Designing a minibinder against a Cytophagales thioredoxin-like fold domain-containing protein

Target sequence: MFSIFKRKESQVPVKDNVWMRKKSKWDACVKMASAQANAVFIAWFPATQTELATHFSTYGINNSVLLATQLTTARAEELIIFVEHYPLSHTEQALFKKLGFHQVPVLSSLDEPLFSLFGGEKTIQLMRKMGMKEEEIIAHPMINRAIKNAQQKIASKVRAEVKADSAVDWFSKNW

Starting binder: MLSKEELEFFIEFLEAFISNDPETAALYQELANAELFGPELSGTEEFLEEVKKAKKEYKKRQKKAKKLLKELKKELKKFD

Modelled complex:
Amino acid sequence: MFSIFKRKESQVPVKDNVWMRKKSKWDACVKMASAQANAVFIAWFPATQTELATHFSTYGINNSVLLATQLTTARAEELIIFVEHYPLSHTEQALFKKLGFHQVPVLSSLDEPLFSLFGGEKTIQLMRKMGMKEEEIIAHPMINRAIKNAQQKIASKVRAEVKADSAVDWFSKNW
Amino acid sequence: MLSKEELEFFIEFLEAFISNDPETAALYQELANAELFGPELSGTEEFLEEVKKAKKEYKKRQKKAKKLLKELKKELKKFD
């Protein structure tokens, strides 16, 4: 019975890459862009787009930082990298399916508003006690699940979504 | 101070981290690195050496995770 139910949902797989701090994530984006001219960075919020584009400018990086809402096509040769999660998973999935993505790398940091829902700062402390370094990616299937669970909680609470220009503002208006 | 819900999440995370195969975890991490920072390195001798280093580090972190898990389980018992 439950196996039939599971076959109804098709979601684009997300590869979550998580840093302890946003600065480390941004520094990693500079490194990615320097190594791969075909990398295109996608932000959900205009504030995120501006922040990363400014960071790229200070390092002479020319890679595009685009808004997800402005992304109409994706070329096969481009490496599409989302630099944050949208708080609502269905919004992400609608775009991923529309553009025909088979797998999507998403970058997060534990100090982002989304992670506040499950103790992001306390998770940073735990990672440090385990010996994780600031520049390392926390890439573990349990993290994928935790993000999905957080997005599900948000979806269950948000009735009539109010759009915002930053993640901080989005949670202020909707949470 | 961790809430009961936070303790339960961290305990589950640490248990999953401890039970994961170090070689599989290291490969997953280094493949993610190669995809983001330099896919031309995938499958090279340099890549395989990075996987070996990551495996050793993962095992060291599993030992630290086991100690942390014991501490968090003691804290969770205080909610009984």
């Amino acid at each position: 019975m439950f196996s039939i139910f599971k076959r109804k949902e098709s979601q684009v797989p997300v590869k979550d890459n998580v840093w302890m701090r946003k600065k480390s994530k941004w520094d990693a984006c500079v490194k990615m862009a320097s190594a791969q001219a075909n990398a295109v960075f996608i932000a959900w919020f205009p504030a995120t787009q501006t922040e990363l584009a400014t960071h790229f400018s200070t390092y002479g990086i020319n890679n595009s930082v685009l808004l997800a809402t402005q992304l109409t096509t994706a070329r096969a040769e481009e490496l599409i990298i989302f630099v944050e999660h949208y708080p609502l998973s269905h919004t992400e999935q609608a775009l991923f399916k529309k553009l025909g993505f088979h797998q999507v790398p998403v970058l997060s940091s534990l100090d982002e508003p989304l992670f506040s829902l499950f103790g992001g700062e306390k998770t940073i402390q735990l990672m440090r006690k385990m010996g994780m370094k600031e520049e390392e990616i926390i890439a573990h299937p349990m993290i994928n699940r935790a993000i999905k669970n957080a997005q599900q909680k948000i979806a269950s609470k948000v009735r009539a979504e109010v759009k915002a220009d930053s993640a901080v503002d989005w949670f202020s208006k909707n949470w | 101070m961790l809430s009961k819900e936070e303790l339960e999440f961290f305990i589950e995370f640490l248990e999953a981290f401890i039970s994961n195969d170090p070689e599989t975890a290291a490969l997953y991490q280094e493949l993610a690195n190669a995809e983001l920072f330099g896919p031309e390195l995938s499958g090279t001798e340099e890549f395989l050496e990075e996987v070996k280093k990551a495996k050793k580090e993962y095992k060291k972190r599993q030992k630290k995770a086991k100690k942390l898990l014991k501490e968090l389980k003691k804290e969770l018992k205080k909610f009984d």

All structures here are computed, and every binding outcome is a prediction drawn from them rather than a measurement.

Round 1. Problem: Is the M1W+Y28F+E35K+F37Y variant worth pursuing for binding? Solution: No, it is predicted to bind far worse than the starting design, which remains the template (the best design so far). In binder helix 2, E35K replaces a salt bridge to target K15 with a nearby like charge, Y37 misses target I137, and F28 leaves target A139. At the binder's tip, W1 loses a backbone hydrogen bond to target K122. Charge repulsion is a plausible cause, but no mutation is tested alone.

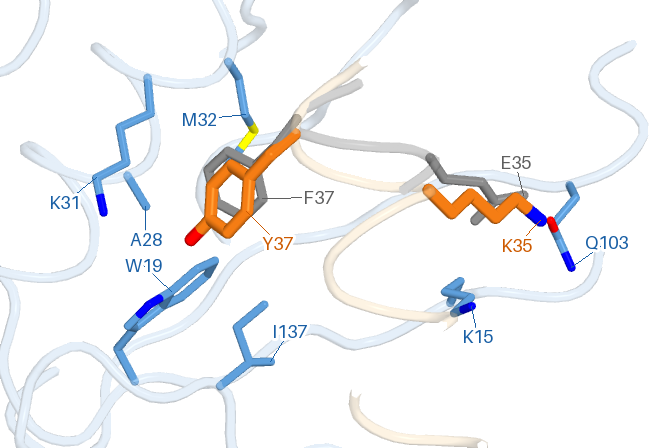
F37Y and E35K near target K15, M32 and I137, with old side chains gray, new ones orange and target residues blue. Only one of the repeated predictions is pictured each time, with dashes for its possible hydrogen bonds; the text follows the consensus of the predictions, so the two can differ.

Round 2. Problem: Gain, loss or no change from L36A? Solution: A large predicted loss. In helix 2, binder L36 rests against target N17 and M32, while alanine reaches only M32. The backbone hydrogen bonds from binder positions 35 and 36 to target Q36 also disappear, suggesting that a longer side chain helps seat this segment.

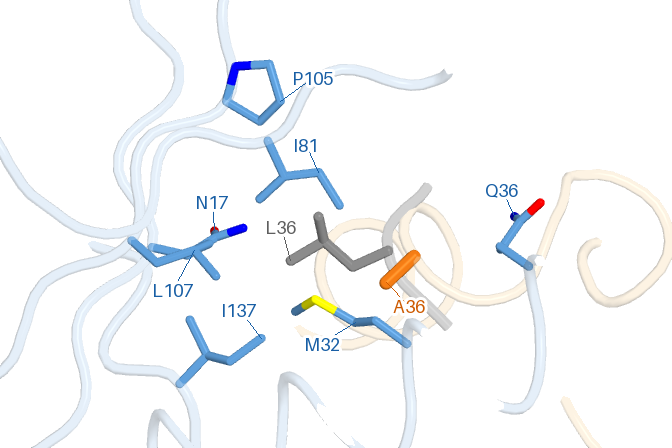
L36A beside target N17, M32 and Q36.

Round 3. Problem: Say we engineer E6Q+F9M+F17H+E35Q into the binder. Gain, loss or no real change in binding? Solution: A predicted loss. In helix 1, Q6 trades the salt bridge with target K122 for contact with F118, M9 keeps target A146 but loses M142, and H17 still meets target M130. Binder Q35 holds target K15 by a hydrogen bond instead of a salt bridge. The blame cannot be assigned to any one mutation.

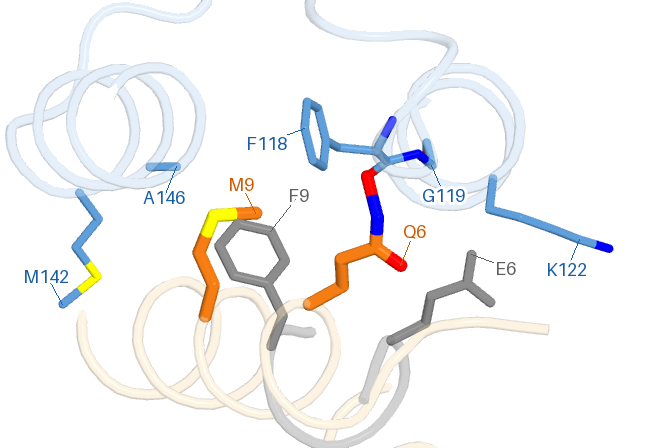
F9M and E6Q near target F118, K122, M142 and A146.

Round 4. Problem: Does M1R+F9L+E57Y+A65K merit pursuing? Solution: No, predicted binding is far worse. The complex cannot be modelled reliably, so the new contacts are unknown. Binder F9 covers target M142 and A146 in the template, and leucine may cover them less well. However, the changes at the tip and in helix 3, where binder E57 and A65 only graze the target, could also matter.

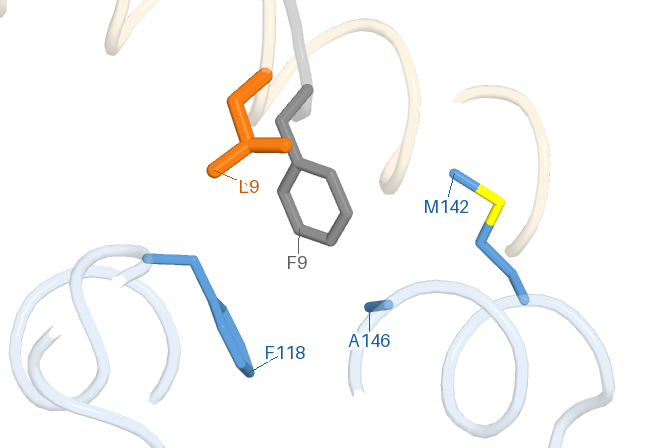
F9L laid onto the template's pose, near target F118, M142 and A146.

Round 5. Problem: Gain, loss or no change from F13M? Solution: A predicted loss. From helix 1, binder F13 nestles among target M127, M130, M142 and I143. Methionine is also hydrophobic, but it only brushes this patch, which appears to need the broad face of a ring.

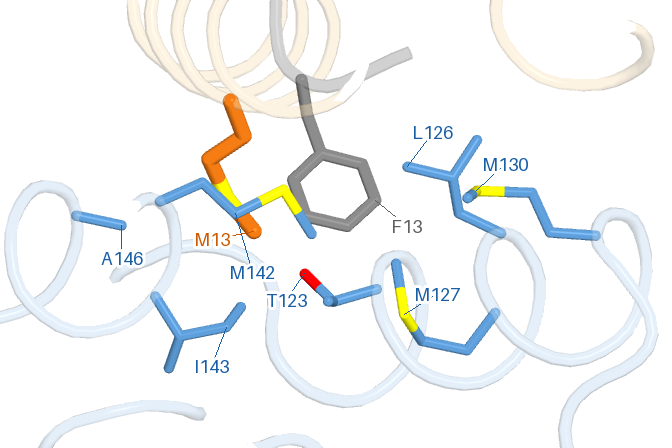
F13M among target M127, M130, M142 and I143.

Round 6. Problem: Say we put F13V into the binder. What happens to binding? Solution: It is predicted to fall sharply. Valine makes no lasting contact with the target, and the neighbors suffer too: binder F9 loses target M142, and binder E12 loses its salt bridge to target R145. The short, branched side chain probably leaves the hydrophobic patch unfilled.

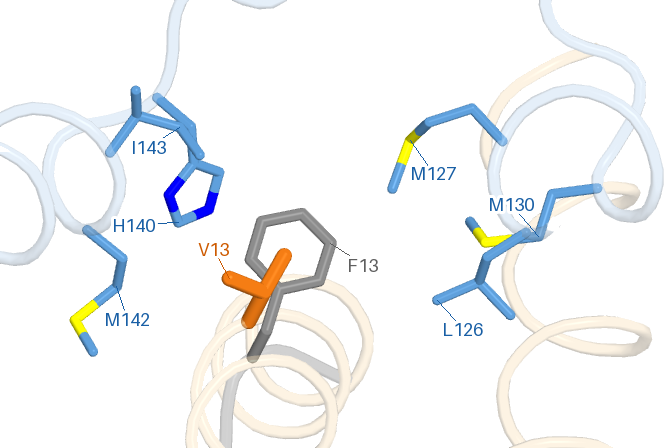
F13V facing target M127, M130, M142 and I143.

Round 7. Problem: Is the L14F variant worth pursuing? Solution: No, it is expected to bind worse. Binder L14, in helix 1, lies against target L126 and M130, and phenylalanine adds T123 and M127. Yet binder F9 and E12 both lose target M142, and binder E6 loses its salt bridge. The bulkier ring may shift the helix, costing more than it adds.

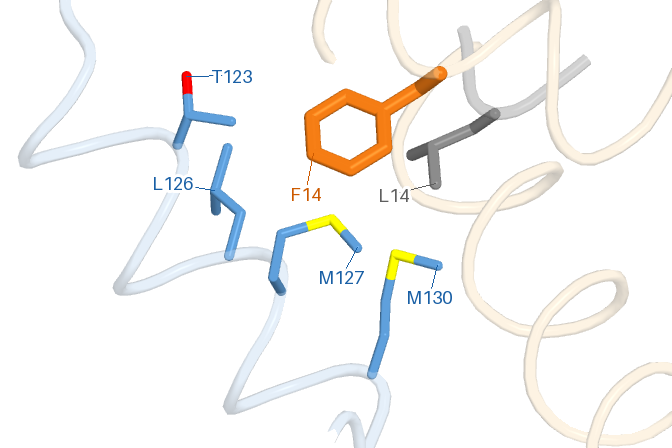
L14F against target T123, L126, M127 and M130.

Round 8. Problem: Gain, loss or no change from A16T+E35V+F37W+L68Q? Solution: A large predicted loss, with no dependable model of the complex. E35V removes the charge that pairs with target K15, F37W enlarges a ring already set among target A28, K31, M32 and I137, and L68Q makes a helix 3 contact with target K129 and M130 polar. Any of these could contribute, as could A16T near target H140.

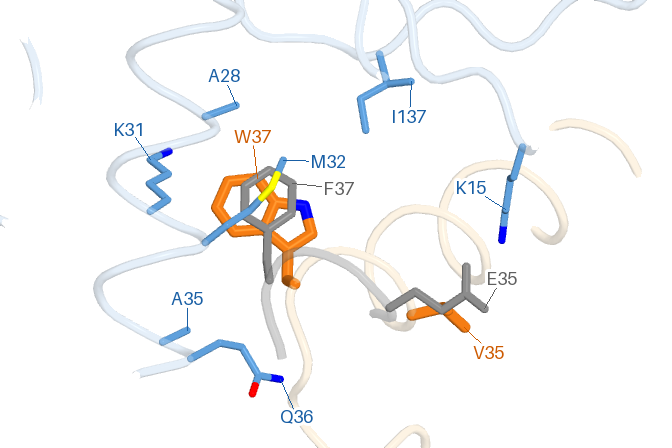
F37W and E35V near target K15, A28, K31, M32 and I137.

Round 9. Problem: Say we engineer E6L into the binder. Gain, loss or no real change? Solution: A predicted gain, and this variant becomes the template. Leucine in helix 1 still leans on target K122, although the salt bridge goes, as does the backbone hydrogen bond from binder M1. The contacts alone do not explain the gain. Leucine may suit the hydrocarbon stem of the lysine, and it also favors helix formation.

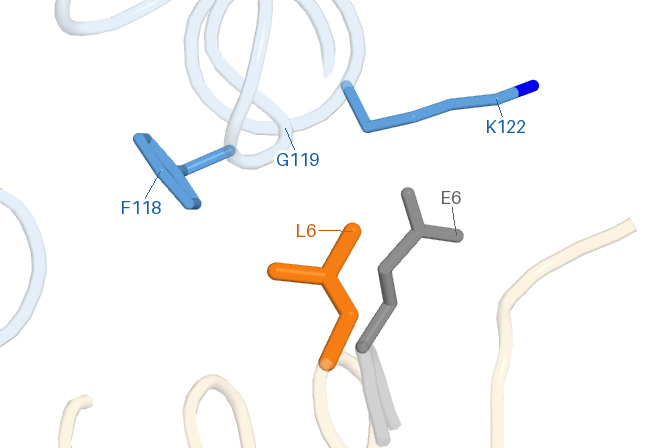
E6L beside target F118, G119 and K122.

Round 10. Problem: Is F10I worth taking further? Solution: No, it is predicted to bind far worse. Binder F10, in helix 1, spans target K122, T123 and L126, whereas isoleucine keeps only K122. Binder F9 and F13 also lose target M142 and M130, respectively, so the ring seems to help position the whole helix.

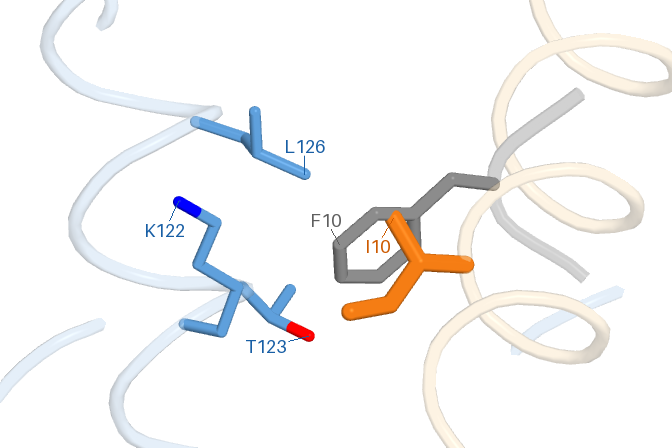
F10I beside target K122, T123 and L126.

Round 11. Problem: Gain, loss or no change from A16Q+A32R+L36N+L72Y? Solution: A predicted gain, and all four mutations enter the template. In helix 2, binder A32 has no stable contact, but arginine lies along target K15, I137 and A139 and hydrogen bonds to N17 and the D16 backbone. Binder N36 keeps target M32 and Q36 while adding a hydrogen bond to N17. Binder Q16 settles against target H140 and M142, and Y72 in helix 3 reaches target L126. The longer side chains and new hydrogen bonds probably help, but the credit belongs to the set.

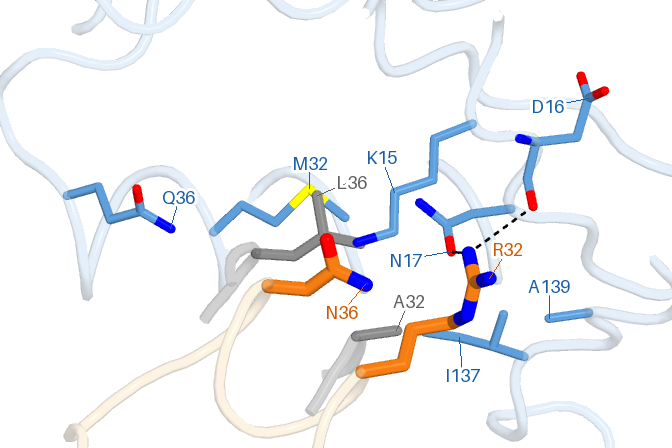
L36N and A32R near target K15, D16, N17, M32 and I137.

Round 12. Problem: Say we build L2R+L14K+Q29E+E35F into the binder. How does binding respond? Solution: With a large predicted loss, and no trustworthy placement on the target. L2R brings positive charge toward target K122, L14K puts a charge where the binder meets target L126 and M130, and Q29E adds an acid near target E136. E35F removes the partner of target K15. Each looks unfavorable, but their effects cannot be separated.

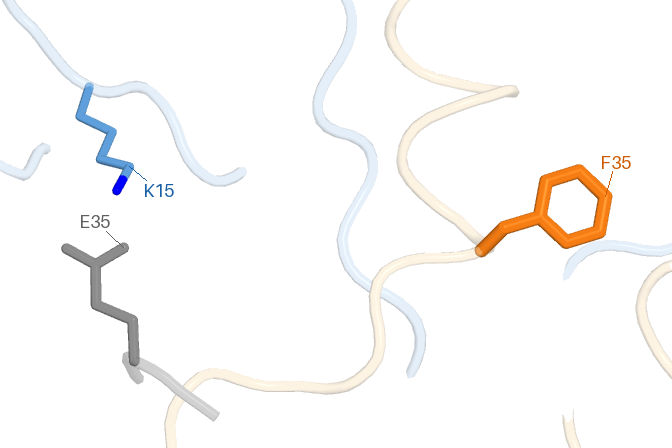
E35F laid onto the template's pose, beside target K15.

Round 13. Problem: Is the A65M variant worth pursuing for binding? Solution: No, it is predicted to bind worse. In helix 3, binder A65 only skims target M130, and methionine makes fuller contact. However, binder L6 loses target G119 and binder F13 loses target L126. Extra bulk may disturb the fit around M130, which other binder residues already surround.

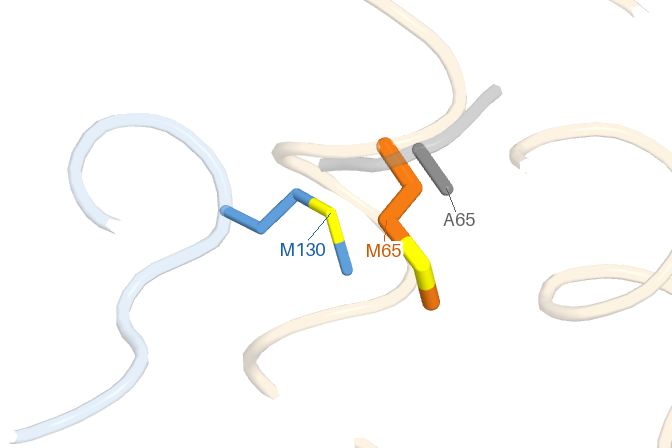
A65M beside target M130.

Round 14. Problem: Gain, loss or no change from F9W+F13Y+R61K+K64N? Solution: No real predicted change, so the template stays. Binder W9 keeps target M142 and swaps A146 for I143, while Y13 retains most of the phenylalanine's contacts but loses target L126. In helix 3, K61 preserves the salt bridge to target E136, and N64 adds a hydrogen bond to the target M130 backbone. Keeping the rings and the charge seems tolerated, though opposing effects could cancel.

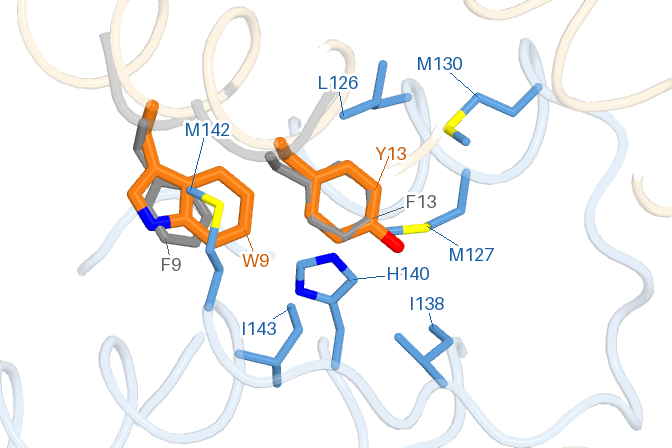
F13Y and F9W near target M127, M130, H140, M142 and I143.

Round 15. Problem: Say we introduce R61K alone. Gain, loss or no real change? Solution: Essentially no predicted change, and the template keeps R61. Lysine gives up the hydrogen bond to the target G131 backbone but retains contact with target M132 and the salt bridge to E136. That hydrogen bond therefore appears dispensable.

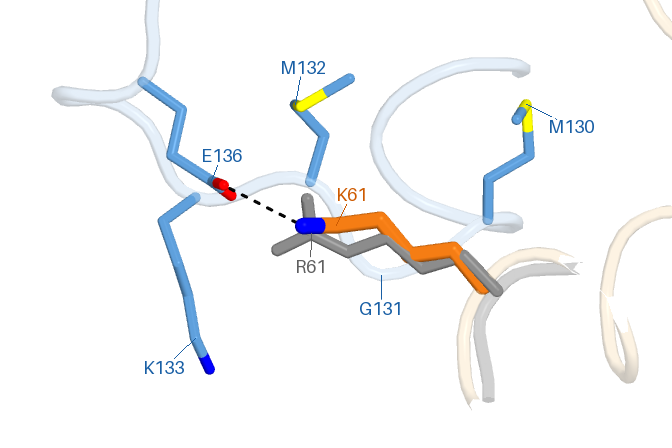
R61K near target G131, M132 and E136.

Round 16. Problem: Does L2W+L6W+F10Q+G38I merit pursuing? Solution: No, modelled binding is worse. Binder W2 stays on target K122, but W6 moves from target G119 and K122 to L117 and F118. Binder Q10 keeps only target L126, and I38, in a loop, finds no stable partner. Losing the ring at position 10 is a likely contributor, given round 10, though it is not isolated here.

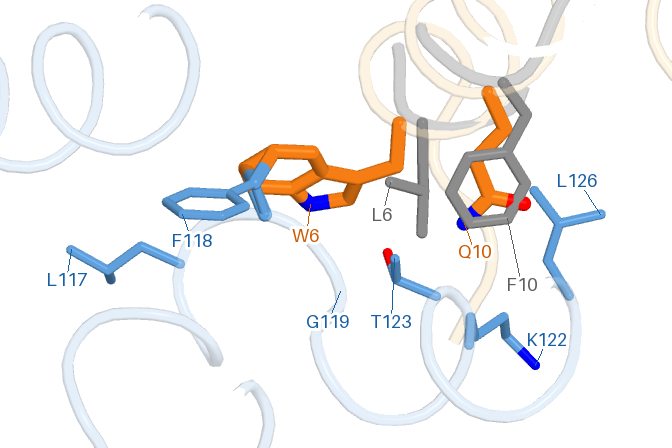
F10Q and L6W near target F118, K122, T123 and L126.

Round 17. Problem: Gain, loss or no change from F13K? Solution: A large predicted loss, with no reliable bound structure. The template's F13 sits among target L126, M127, M130, H140 and M142. Lysine removes the ring and would probably bury a charge in these largely hydrophobic surroundings.

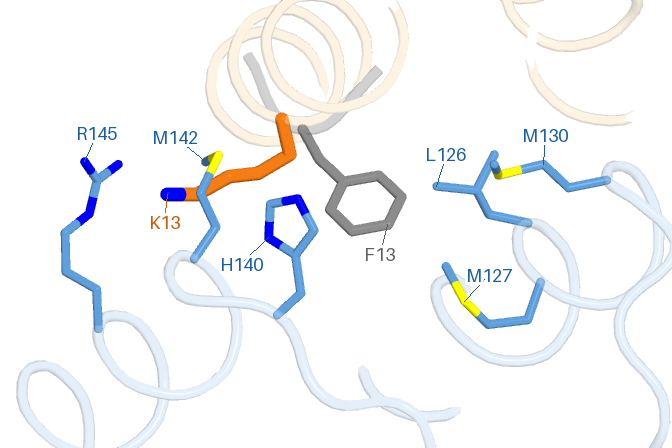
F13K laid onto the template's pose, among target L126, M127, M130, H140 and M142.

The best design overall is the round 11 template, carrying E6L+A16Q+A32R+L36N+L72Y. It is predicted to bind far better than the starting design, and its interface is modelled with confidence.

Final binder: MLSKELLEFFIEFLEQFISNDPETAALYQELRNAENFGPELSGTEEFLEEVKKAKKEYKKRQKKAKKLLKEYKKELKKFD

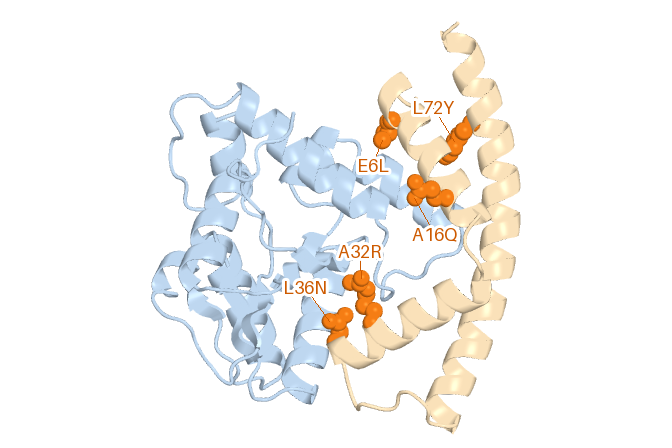
The whole final complex, with the target pale blue, the binder pale orange and side chains that differ from the start as orange spheres.

What does this target want from a binder? The predictions favor a hydrophobic face on helix 1, laid across target T123, L126, M127, M130 and M142. Aromatic rings at binder positions 10 and 13 have the clearest support, alongside leucine at 6 and 14. A ring at 9 also looks suitable, although that position is only changed in combinations.

On helix 2, the predictions favor R32 and N36 hydrogen bonding to target N17, introduced together with Q16 and Y72. They are also consistent with keeping binder E35 opposite target K15 and binder F37 against target M32 and I137, though neither is tested alone. On helix 3, either arginine or lysine at 61 can pair with target E136.

The predictions argue against smaller or charged replacements for the ring at 13, isoleucine at 10, alanine at 36, and added bulk such as phenylalanine at 14 or methionine at 65. A new local contact seems to help little when it loosens the packing of helix 1.